# Carrier domain-containing protein and an antibody Fv: the interface, region by region

The target is a carrier domain-containing protein from Gammaproteobacteria.

Target sequence: MERRRQIKQFVLQNFLFSDKEDAIDDHDSLIRGGIVDSTGIHELILFLEQNYQISVTPEEMTPATFDSIHSVDAFVTRKLLA

Starting antibody Fv, with heavy chain H: and light chain L:, each numbered sequentially as shown: VH: QVQLVQSGAEVKKPGSSVKVSCKASGGTISGGYFSWVRQAPGQGLEWMGWILPSLGTTNYAQKFQGRVIITADESSNTAYMELNSLKSEDTAVYYCAKRVLERVDDDGDGGYKINTIWGQGTMVTVSS VL: DIVLTQTPLSLPVSLGDQASISCRSSQSLLDEDFGDPYHWYLQKPGQSPKLLIYKASDRASGVPDRFSGSGSGTDFTLKISRVEAEDLGVYFCSQVDLDLRRTFGAGTKLELK

A model of the two together, with the target as the first chain:
């Protein structure tokens, strides 16, 4: 839960320019909603790699993985538990 | 090549506090989780908590909640563990540990393997 | 709280023997997406612990292939195909939950007969 809040905060601050947690739902589409484009996904990945010390391969950069805050948190958790 | 070097052994009286340091070299403490684990003489390993220095968050084992404070100073590349209200049962070796990703160049596939880097341990003796 | 029960607590062997150490968790952290967050550590006398196996079966860097991990759910096993003198020490299993809170088993001492 705290990790998911940290990821949400990054998305709010860097792509929505908002401090309101209800500006986006954890299950909202980041891509279809136009919140994050391909450049933005790369910036999100750098944030995750730097702060959590995980590595993301090109094969892991899929819409299923990065289309919501919920799915990003699940992916990061999977990398950290490995 | 990350190395963790801890502060030296300490002898403490019951009721006092101890603060153990863990300095990283060959890498920064700013990425990933930094953990503290203790081991009483002749006993097993006991996880105490972690800190995520880059985002400033901590998580403590329930047994130590209210007595342990884990901090990090990114400018000195050092993590700290403070244990208050010491009891004789707190006599243990205290370790810091960090999960790292190691690139496996010699395998030829360019993948990563996980490792855990441990400090050398700090003996803390609590006796009256 | 999760409890990890290791068996045996002491495992006397001769060099060249196969060794097998079991770890049982009181609770399953099974999530098919996250795998089995079990790890094995070796602590030699006077040394810090060293990671051997992570994610139940993956060897850490530099760990020889005579070490293998297996299992799922609540039952996990570490096997050593041919014990060498450098393998003697105490083996700990460990489990990590989704908040990265860690639990250790009590340890298994691998020692010469």
């Amino acid at each position: 839960m705290e990790r998911r809040r940290q990821i949400k905060q990054f998305v709010l601050q860097n792509f929505l320019f908002s401090d309101k947690e209800d500006a986006i739902d954890d299950h909202d589409s980041l891509i279809r909603g136009g919140i994050v484009d391909s450049t933005g996904i790369h910036e999100l990945i750098l944030f995750l790699e730097q702060n959590y010390q995980i590595s993301v391969t090109p094969e892991e950069m899929t819409p299923a993985t990065f289309d919501s805050i919920h799915s990003v948190d699940a992916f990061v958790t999977r990398k950290l538990l490995a | 090549q990350v190395q963790l070097v801890q502060s030296g052994a300490e002898v403490k009286k019951p009721g006092s506090s101890v603060k153990v340091s863990c300095k990283a070299s060959g890498g920064t403490i700013s990425g990933g989780y930094f953990s503290w684990v203790r081991q009483a003489p002749g006993q097993g390993l006991e996880w105490m908590g972690w800190i995520l220095p880059s985002l400033g968050t901590t998580n403590y084992a329930q047994k130590f909640q209210g007595r342990v404070i884990i901090t990090a100073d990114e400018s000195s590349n050092t993590a700290y563990m403070e244990l208050n209200s010491l009891k004789s049962e707190d006599t243990a070796v205290y370790y810091c540990a960090k999960r790292v990703l190691e690139r496996v160049d010699d395998d030829g596939d360019g993948g990563y393997k996980i490792n855990t880097i441990w400090g050398q341990g700090t003996m803390v003796t609590v006796s009256s | 709280d999760i409890v990890l029960t290791q068996t045996p607590l002491s495992l006397p062997v001769s060099l060249g023997d196969q060794a097998s150490i079991s770890c049982r968790s009181s609770q399953s952290l099974l999530d098919e997406d996250f795998g089995d967050p079990y790890h094995w550590y070796l602590q030699k006398p006077g040394q810090s612990p060293k990671l051997l196996i992570y994610k139940a079966s993956d060897r850490a860097s530099g760990v020889p292939d005579r070490f293998s991990g297996s299992g799922s759910g609540t039952d996990f096993t570490l096997k050593i195909s041919r014990v060498e003198a450098e393998d003697l020490g105490v083996y700990f299993c460990s489990q990590v939950d989704l908040d990265l809170r860690r639990t250790f088993g009590a340890g298994t001492k691998l020692e010469l007969k």

Every structure and every binding outcome below is computed from modelled complexes of target and binder; none is measured.

## First and second heavy-chain loops

The first round makes H:Gly32Tyr + H:Leu52Ile + H:Ser54Arg in the starting design. Applied to this binder, the set is predicted to yield a looser binder of the target, so the starting design remains the parent. In the parent, the H:Gly32 backbone hydrogen-bonds to the backbone of target Asn51, H:Leu52 packs against target Tyr52, and H:Ser54 hydrogen-bonds to target Asn51. None of the three new side chains settles into a reliable position in the model. The bulk added at positions 32 and 54 may disturb the contacts with Asn51, but the replacements come together and their effects cannot be separated.

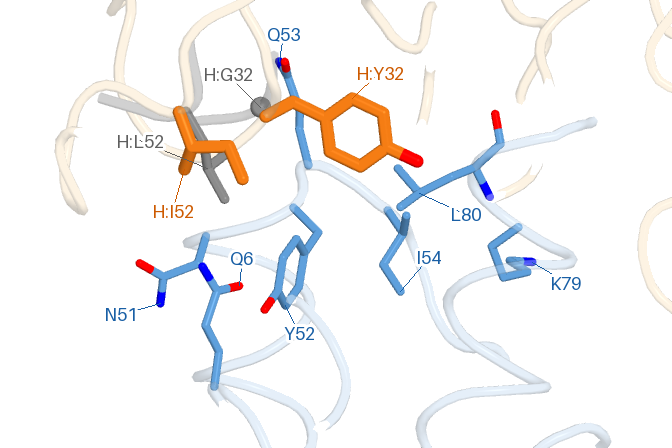
H:Gly32Tyr and H:Leu52Ile laid onto the earlier design's pose, near target Asn51, Tyr52 and Leu80; the old side chains are gray, the new ones orange and the target's residues blue. These views use one predicted model apiece and draw its polar contacts as dashes; the text goes by what most predictions agree on, which may be fewer bonds.

The next round makes a single replacement in the first heavy-chain loop, H:Tyr33Asp. Computationally, the binder carrying it binds far less favorably than the parent, which is kept. H:Tyr33 lies against target Tyr52 and Leu80, one aromatic and one aliphatic neighbor. The model gives Asp33 no dependable placement there. A likely reason is that a small, charged side chain cannot replace the broad aromatic surface of tyrosine against these two residues.

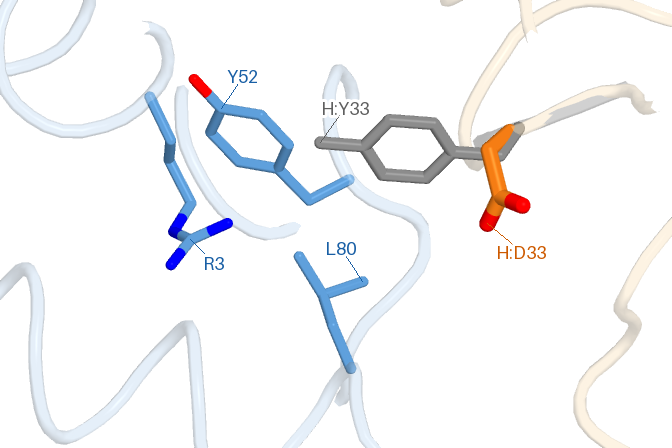
H:Tyr33Asp, drawn with target Arg3, Tyr52 and Leu80.

## Third heavy-chain loop and its neighbors

In the third round the replacement is H:Arg99Met, in the third heavy-chain loop. If it is made, the binder is predicted to bind the target much worse, and the parent does not change. The side chain of H:Arg99 hydrogen-bonds to the backbone of target Gln53 and Lys79. Methionine is also long, but it is uncharged and cannot supply arginine's hydrogen bonds, which probably accounts for the loss. Its own position in the model is uncertain.

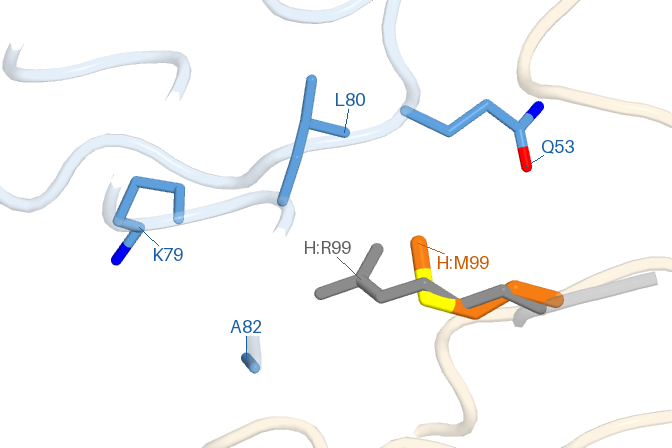
H:Arg99Met, drawn with target Gln53, Lys79, Leu80 and Ala82.

The fourth round revisits that arginine within a set: H:Leu52His + H:Arg99Asn + L:Asp33Tyr. Predicted engagement of the target by this variant wanes strongly, and the parent is retained. Before the change, H:Leu52 packs against target Tyr52, H:Arg99 hydrogen-bonds to the backbone of target Gln53 and Lys79, and L:Asp33, in the first light-chain loop, comes only marginally near target Arg78. Afterward, no new side chain has a trustworthy position. Asparagine is polar but much shorter than arginine, so lost reach may contribute; the shared outcome cannot be assigned to any one replacement.

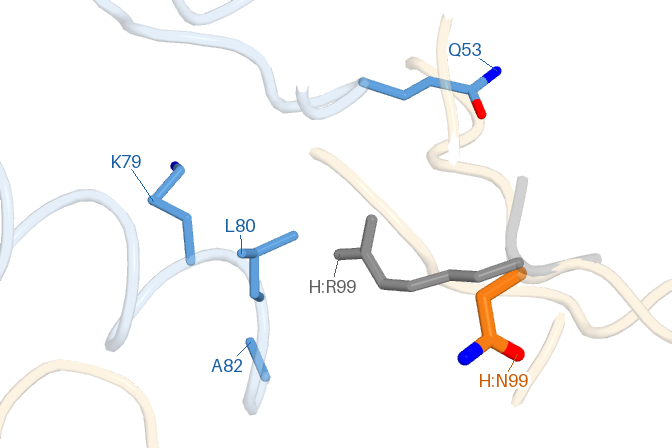
H:Arg99Asn laid onto the earlier design's pose, with target Gln53, Lys79, Leu80 and Ala82.

## Light-chain loops beside the second heavy-chain loop

The fifth round turns to the third light-chain loop with L:Leu100Asn. Once this replacement is made, the interaction with the target is predicted to be undermined, and the parent stays in place. L:Leu100 packs against target Leu80, a contact between two aliphatic side chains. Asn100 has no clear position in the model. Its polarity is a plausible reason for the poorer result, since an amide is a weak partner for leucine.

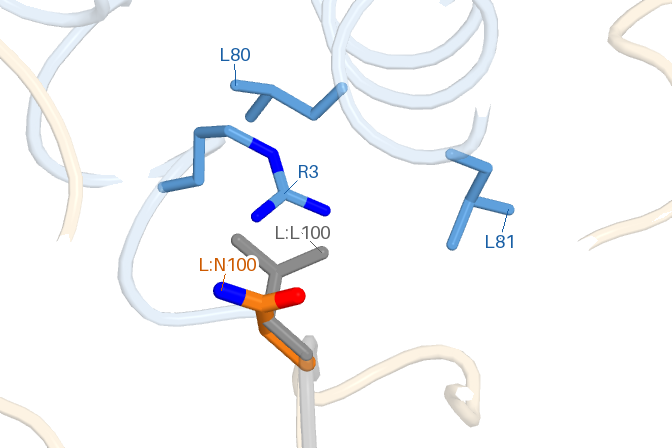
L:Leu100Asn laid onto the earlier design's pose, with target Arg3, Leu80 and Leu81.

The sixth round combines H:Gly31Asp + H:Leu52Ile + H:Ser54Val. Applied to this binder, the set is predicted to yield a much looser binder of the target, and the parent is unchanged. H:Gly31 sits close to target Gln50, Asn51 and Gln53 without firm contact, H:Leu52 packs against target Tyr52, and H:Ser54 hydrogen-bonds to target Asn51. The replacements are all poorly placed in the model. Valine cannot make the hydrogen bond of Ser54, which may be part of the cost, though the set leaves the shares unresolved.

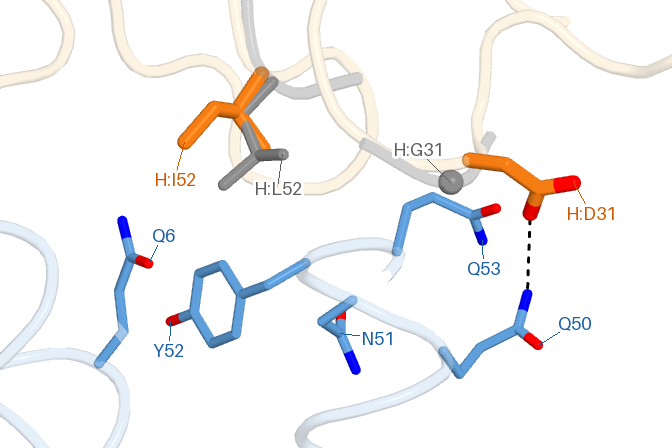
H:Gly31Asp and H:Leu52Ile, drawn with target Gln50, Asn51, Tyr52 and Gln53.

The seventh round makes L:Pro37Tyr, in the first light-chain loop. Computationally, the binder carrying it binds favorably compared with the parent, and it becomes the new parent. Both the old proline and the new tyrosine pack against target Leu81. In the new model, L:His39 also packs against target Ala82. The larger aromatic side chain probably offers Leu81 more nonpolar surface than proline does.

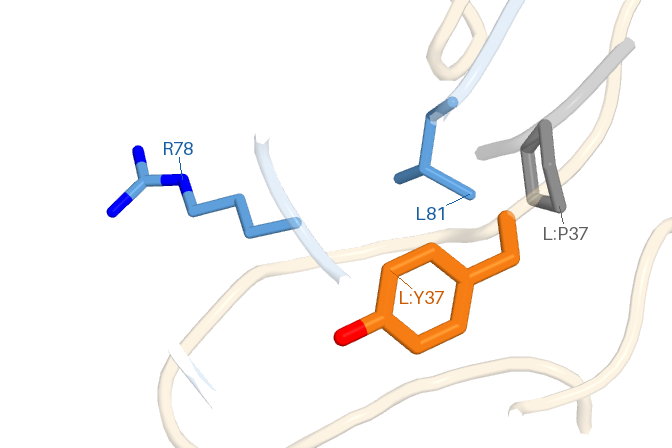
L:Pro37Tyr, drawn with target Arg78 and Leu81.

The eighth round tests H:Ser54Leu alone, in the second heavy-chain loop. If it is made, the binder is predicted to bind the target worse, so the Tyr37 design remains the parent. There, H:Ser54 packs against target Asn51 and hydrogen-bonds to both its side chain and its backbone. Leu54 keeps only the packing, while L:Phe34 gains a contact with target Thr77. The likely cost is the loss of hydrogen bonding, which leucine's aliphatic side chain cannot provide.

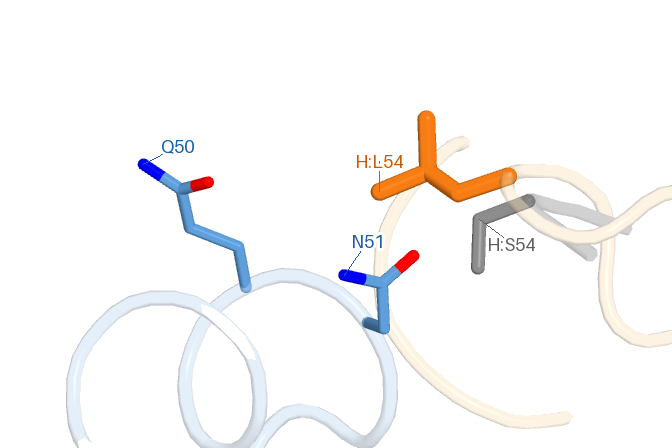
H:Ser54Leu, drawn with target Gln50 and Asn51.

The ninth round makes H:Leu55Phe, one position along the same loop. Predicted engagement of the target by this variant intensifies, and it becomes the parent. H:Leu55 already packs against target Gln6, Asn51 and Tyr52. Phe55 holds all three contacts and adds target Phe47. The larger, aromatic side chain plausibly covers more of this mixed surface, with two aromatic residues now among its neighbors.

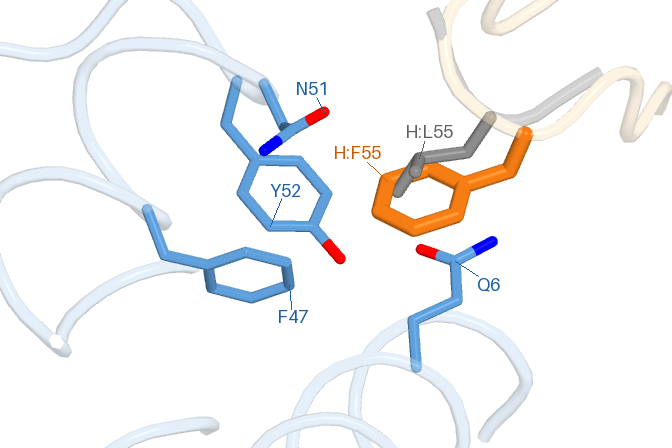
H:Leu55Phe, drawn with target Gln6, Phe47, Asn51 and Tyr52.

## Heavy-chain loops and the light-chain framework

The tenth round makes H:Ser30Arg, in the first heavy-chain loop. Once it is made, the interaction with the target is predicted to be preserved about as in the parent, and the replacement is not carried forward. H:Ser30 has no lasting contact with the target. Arg30 is longer and positively charged, yet it only grazes target Asn51. With so little contact before or after, a near-neutral result is unsurprising.

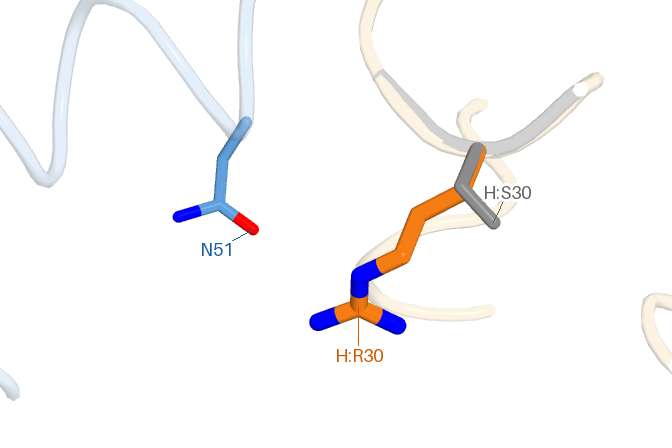
H:Ser30Arg, drawn with target Asn51.

The eleventh round makes H:Gly31Leu + H:Arg99Ser + H:Leu101Asn. Applied to this binder, the set is predicted to yield a far looser binder of the target, and the parent holds. H:Gly31 lies at the edge of contact with target Gln50, Asn51 and Gln53. The H:Arg99 side chain hydrogen-bonds to the backbone of target Gln53 and Lys79 and packs against Leu80, while H:Leu101 packs against target Gln53 and Ile54. None of the replacements is confidently placed. Serine is too short to match arginine's reach, and asparagine is more polar than leucine; either could contribute, but the set cannot apportion the loss.

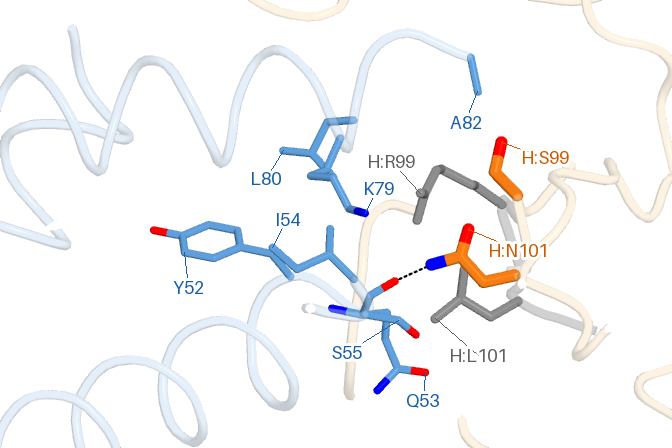
H:Arg99Ser and H:Leu101Asn, drawn with target Gln53, Ile54, Lys79 and Leu80.

The twelfth round joins H:Ser30Arg + H:Leu52Gln + L:Tyr54Ser, the last in the light-chain framework. Computationally, the binder carrying all three binds favorably compared with the parent, and the whole set is carried forward. Arg30 comes near target Asn51 and Gln53 without a firm contact. At position 52, leucine's packing against target Tyr52 gives way to a hydrogen bond from glutamine to target Gln6. L:Tyr54 gives up its packing against target Ala82, and Ser54 has no lasting contact; H:Tyr33 also loses its contact with target Tyr52. The new polar pairing with Gln6 may help offset these losses, but no single replacement earns the credit here.

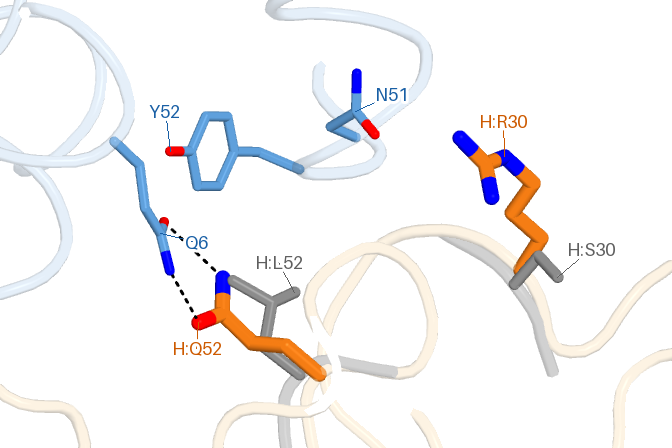
H:Leu52Gln and H:Ser30Arg, drawn with target Gln6, Asn51 and Tyr52.

The thirteenth round makes H:Arg99Ala in this new parent. If it is made, the binder is predicted to bind the target worse, and the parent is kept. The H:Arg99 side chain here hydrogen-bonds to the backbone of target Lys79, Leu80 and Ala82. Ala99 comes only slightly near target Gln53, although L:Lys55 gains packing against target Ala82. Alanine is small and nonpolar, so the lost hydrogen bonds are the likely cause.

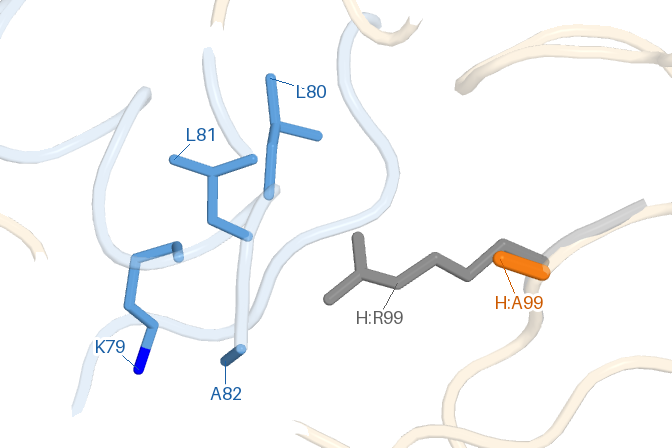
H:Arg99Ala, drawn with target Lys79, Leu80, Leu81 and Ala82.

## Light-chain and heavy-chain loops around the target's Asn51 and Leu81

The fourteenth round makes L:Leu98Val, in the third light-chain loop. Predicted engagement of the target by this variant persists nearly unchanged, and the parent is not replaced. The backbone of residue 98 hydrogen-bonds to target Arg3 with either side chain. Val98 also packs against target Thr77, and L:Lys55 packs against target Ala82. Retention of the backbone bond, along with a similar aliphatic side chain, probably explains the small effect.

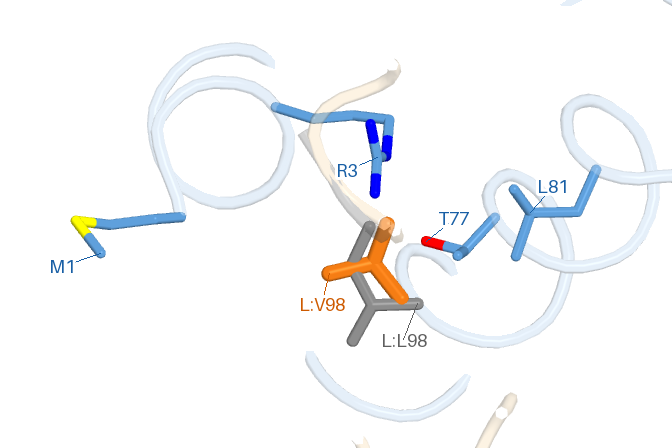
L:Leu98Val, drawn with target Met1, Arg3, Thr77 and Leu81.

The fifteenth round makes H:Gln52His. Once it is made, the interaction with the target is predicted to be severely undermined, so the parent remains. Gln52 hydrogen-bonds to target Gln6. His52 turns to target Asn51 instead, packing against it and hydrogen-bonding to its backbone, while H:Ser54 loses both its hydrogen bond and its packing with Asn51. H:Tyr33 gains target Tyr52 and L:Lys55 gains target Ala82. Histidine, with its different shape and size, seems to take over Asn51 at the expense of Ser54 and the Gln6 pairing.

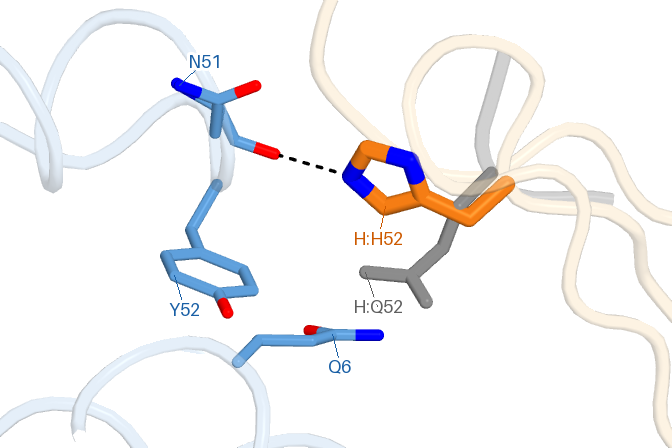
H:Gln52His, drawn with target Gln6, Asn51 and Tyr52.

The sixteenth round makes H:Gly32His. Applied to this binder, it is predicted to yield a much looser binder of the target, and the parent stands. The backbone-to-backbone hydrogen bond between H:Gly32 and target Asn51 disappears. His32 packs against target Gln53, the H:Gly31 backbone forms a hydrogen bond with the backbone of that same residue, and L:Lys55 packs against target Ala82. The likeliest reason is size: a bulky side chain appears incompatible with the original backbone contact, and the new contacts do not compensate.

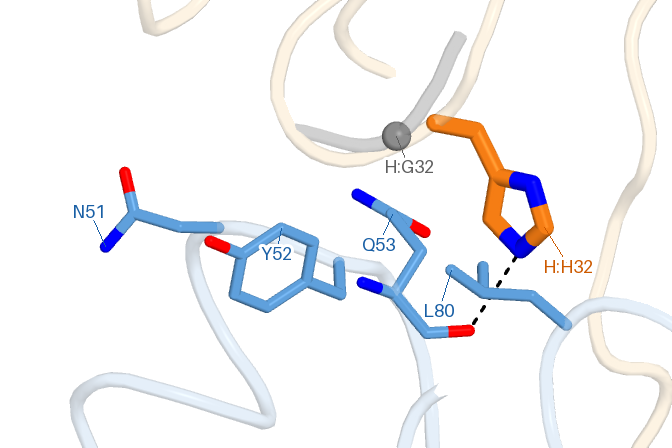
H:Gly32His, drawn with target Asn51, Tyr52, Gln53 and Leu80.

The seventeenth round makes L:Tyr37Ser. Computationally, the binder carrying it binds far less favorably than the parent, which is retained. Ser37 still packs against target Leu81, as Tyr37 does, and L:Lys55 gains target Ala82, so the listed contacts alone do not explain the size of the drop. Serine's smaller, more polar side chain probably gives Leu81 a poorer nonpolar surface.

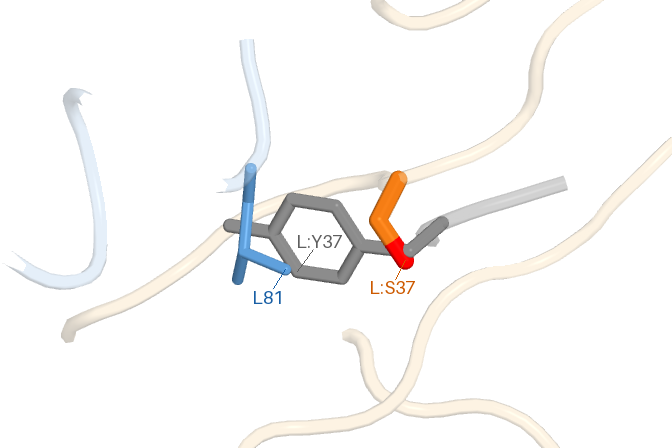
L:Tyr37Ser, drawn with target Leu81.

## The complete interface

The best design overall is the parent set in the twelfth round. It carries H:Ser30Arg, H:Leu52Gln, H:Leu55Phe, L:Pro37Tyr and L:Tyr54Ser, and is predicted to bind far better than the starting design.

Final antibody Fv, heavy and light chains: VH: QVQLVQSGAEVKKPGSSVKVSCKASGGTIRGGYFSWVRQAPGQGLEWMGWIQPSFGTTNYAQKFQGRVIITADESSNTAYMELNSLKSEDTAVYYCAKRVLERVDDDGDGGYKINTIWGQGTMVTVSS VL: DIVLTQTPLSLPVSLGDQASISCRSSQSLLDEDFGDYYHWYLQKPGQSPKLLISKASDRASGVPDRFSGSGSGTDFTLKISRVEAEDLGVYFCSQVDLDLRRTFGAGTKLELK

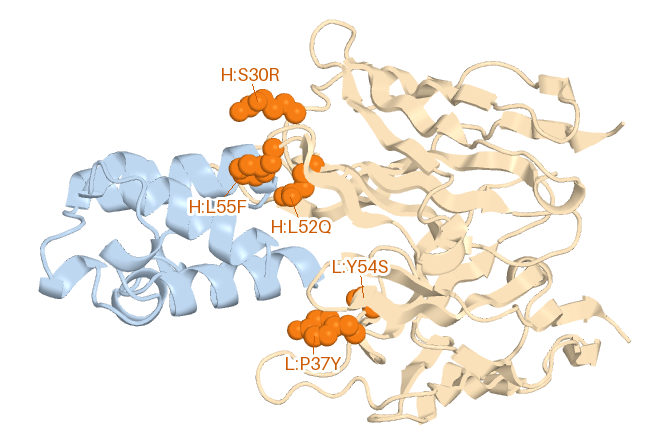
The whole final complex, with the target in pale blue, the binder in pale orange and the side chains that differ from the start as orange spheres.

## What this target wants from a binder

The predictions favor a binder that meets two neighboring surfaces with different chemistry. Around target Gln6, Phe47, Asn51 and Tyr52, H:55 favors a large aromatic side chain. H:54 favors a small residue able to hydrogen-bond: serine outperforms leucine when tested alone, while arginine and valine appear only in unsuccessful sets. At H:52, glutamine is favored over histidine, but its advantage over leucine rests on a combined change. H:32 favors glycine, whose backbone meets Asn51; histidine alone is costly, and tyrosine fares poorly within a set.

Near the target's C-terminal end, H:99 favors arginine, whose long side chain reaches backbone groups. Methionine and alanine both weaken predicted binding, and asparagine and serine fall in sets that do the same. H:33 favors tyrosine over aspartate. On the light chain, position 37 favors tyrosine against target Leu81, ahead of both proline and serine, and position 100 favors leucine over asparagine. Position 98 tolerates leucine or valine, consistent with its backbone contact to target Arg3.

Some positions remain open. Arginine at H:30 is nearly neutral alone, and serine at L:54 is known only as part of a favorable set. Changes at H:31, H:101 and L:33 occur only in unfavorable sets, so their separate effects are unknown. The predictions advise against putting small or polar side chains where leucine or tyrosine covers the target's leucines, against bulk at H:32, and against giving up the arginine at H:99. They also caution that a new contact is not necessarily a gain: histidine at H:52 and at H:32 each makes one while predicted binding falls sharply.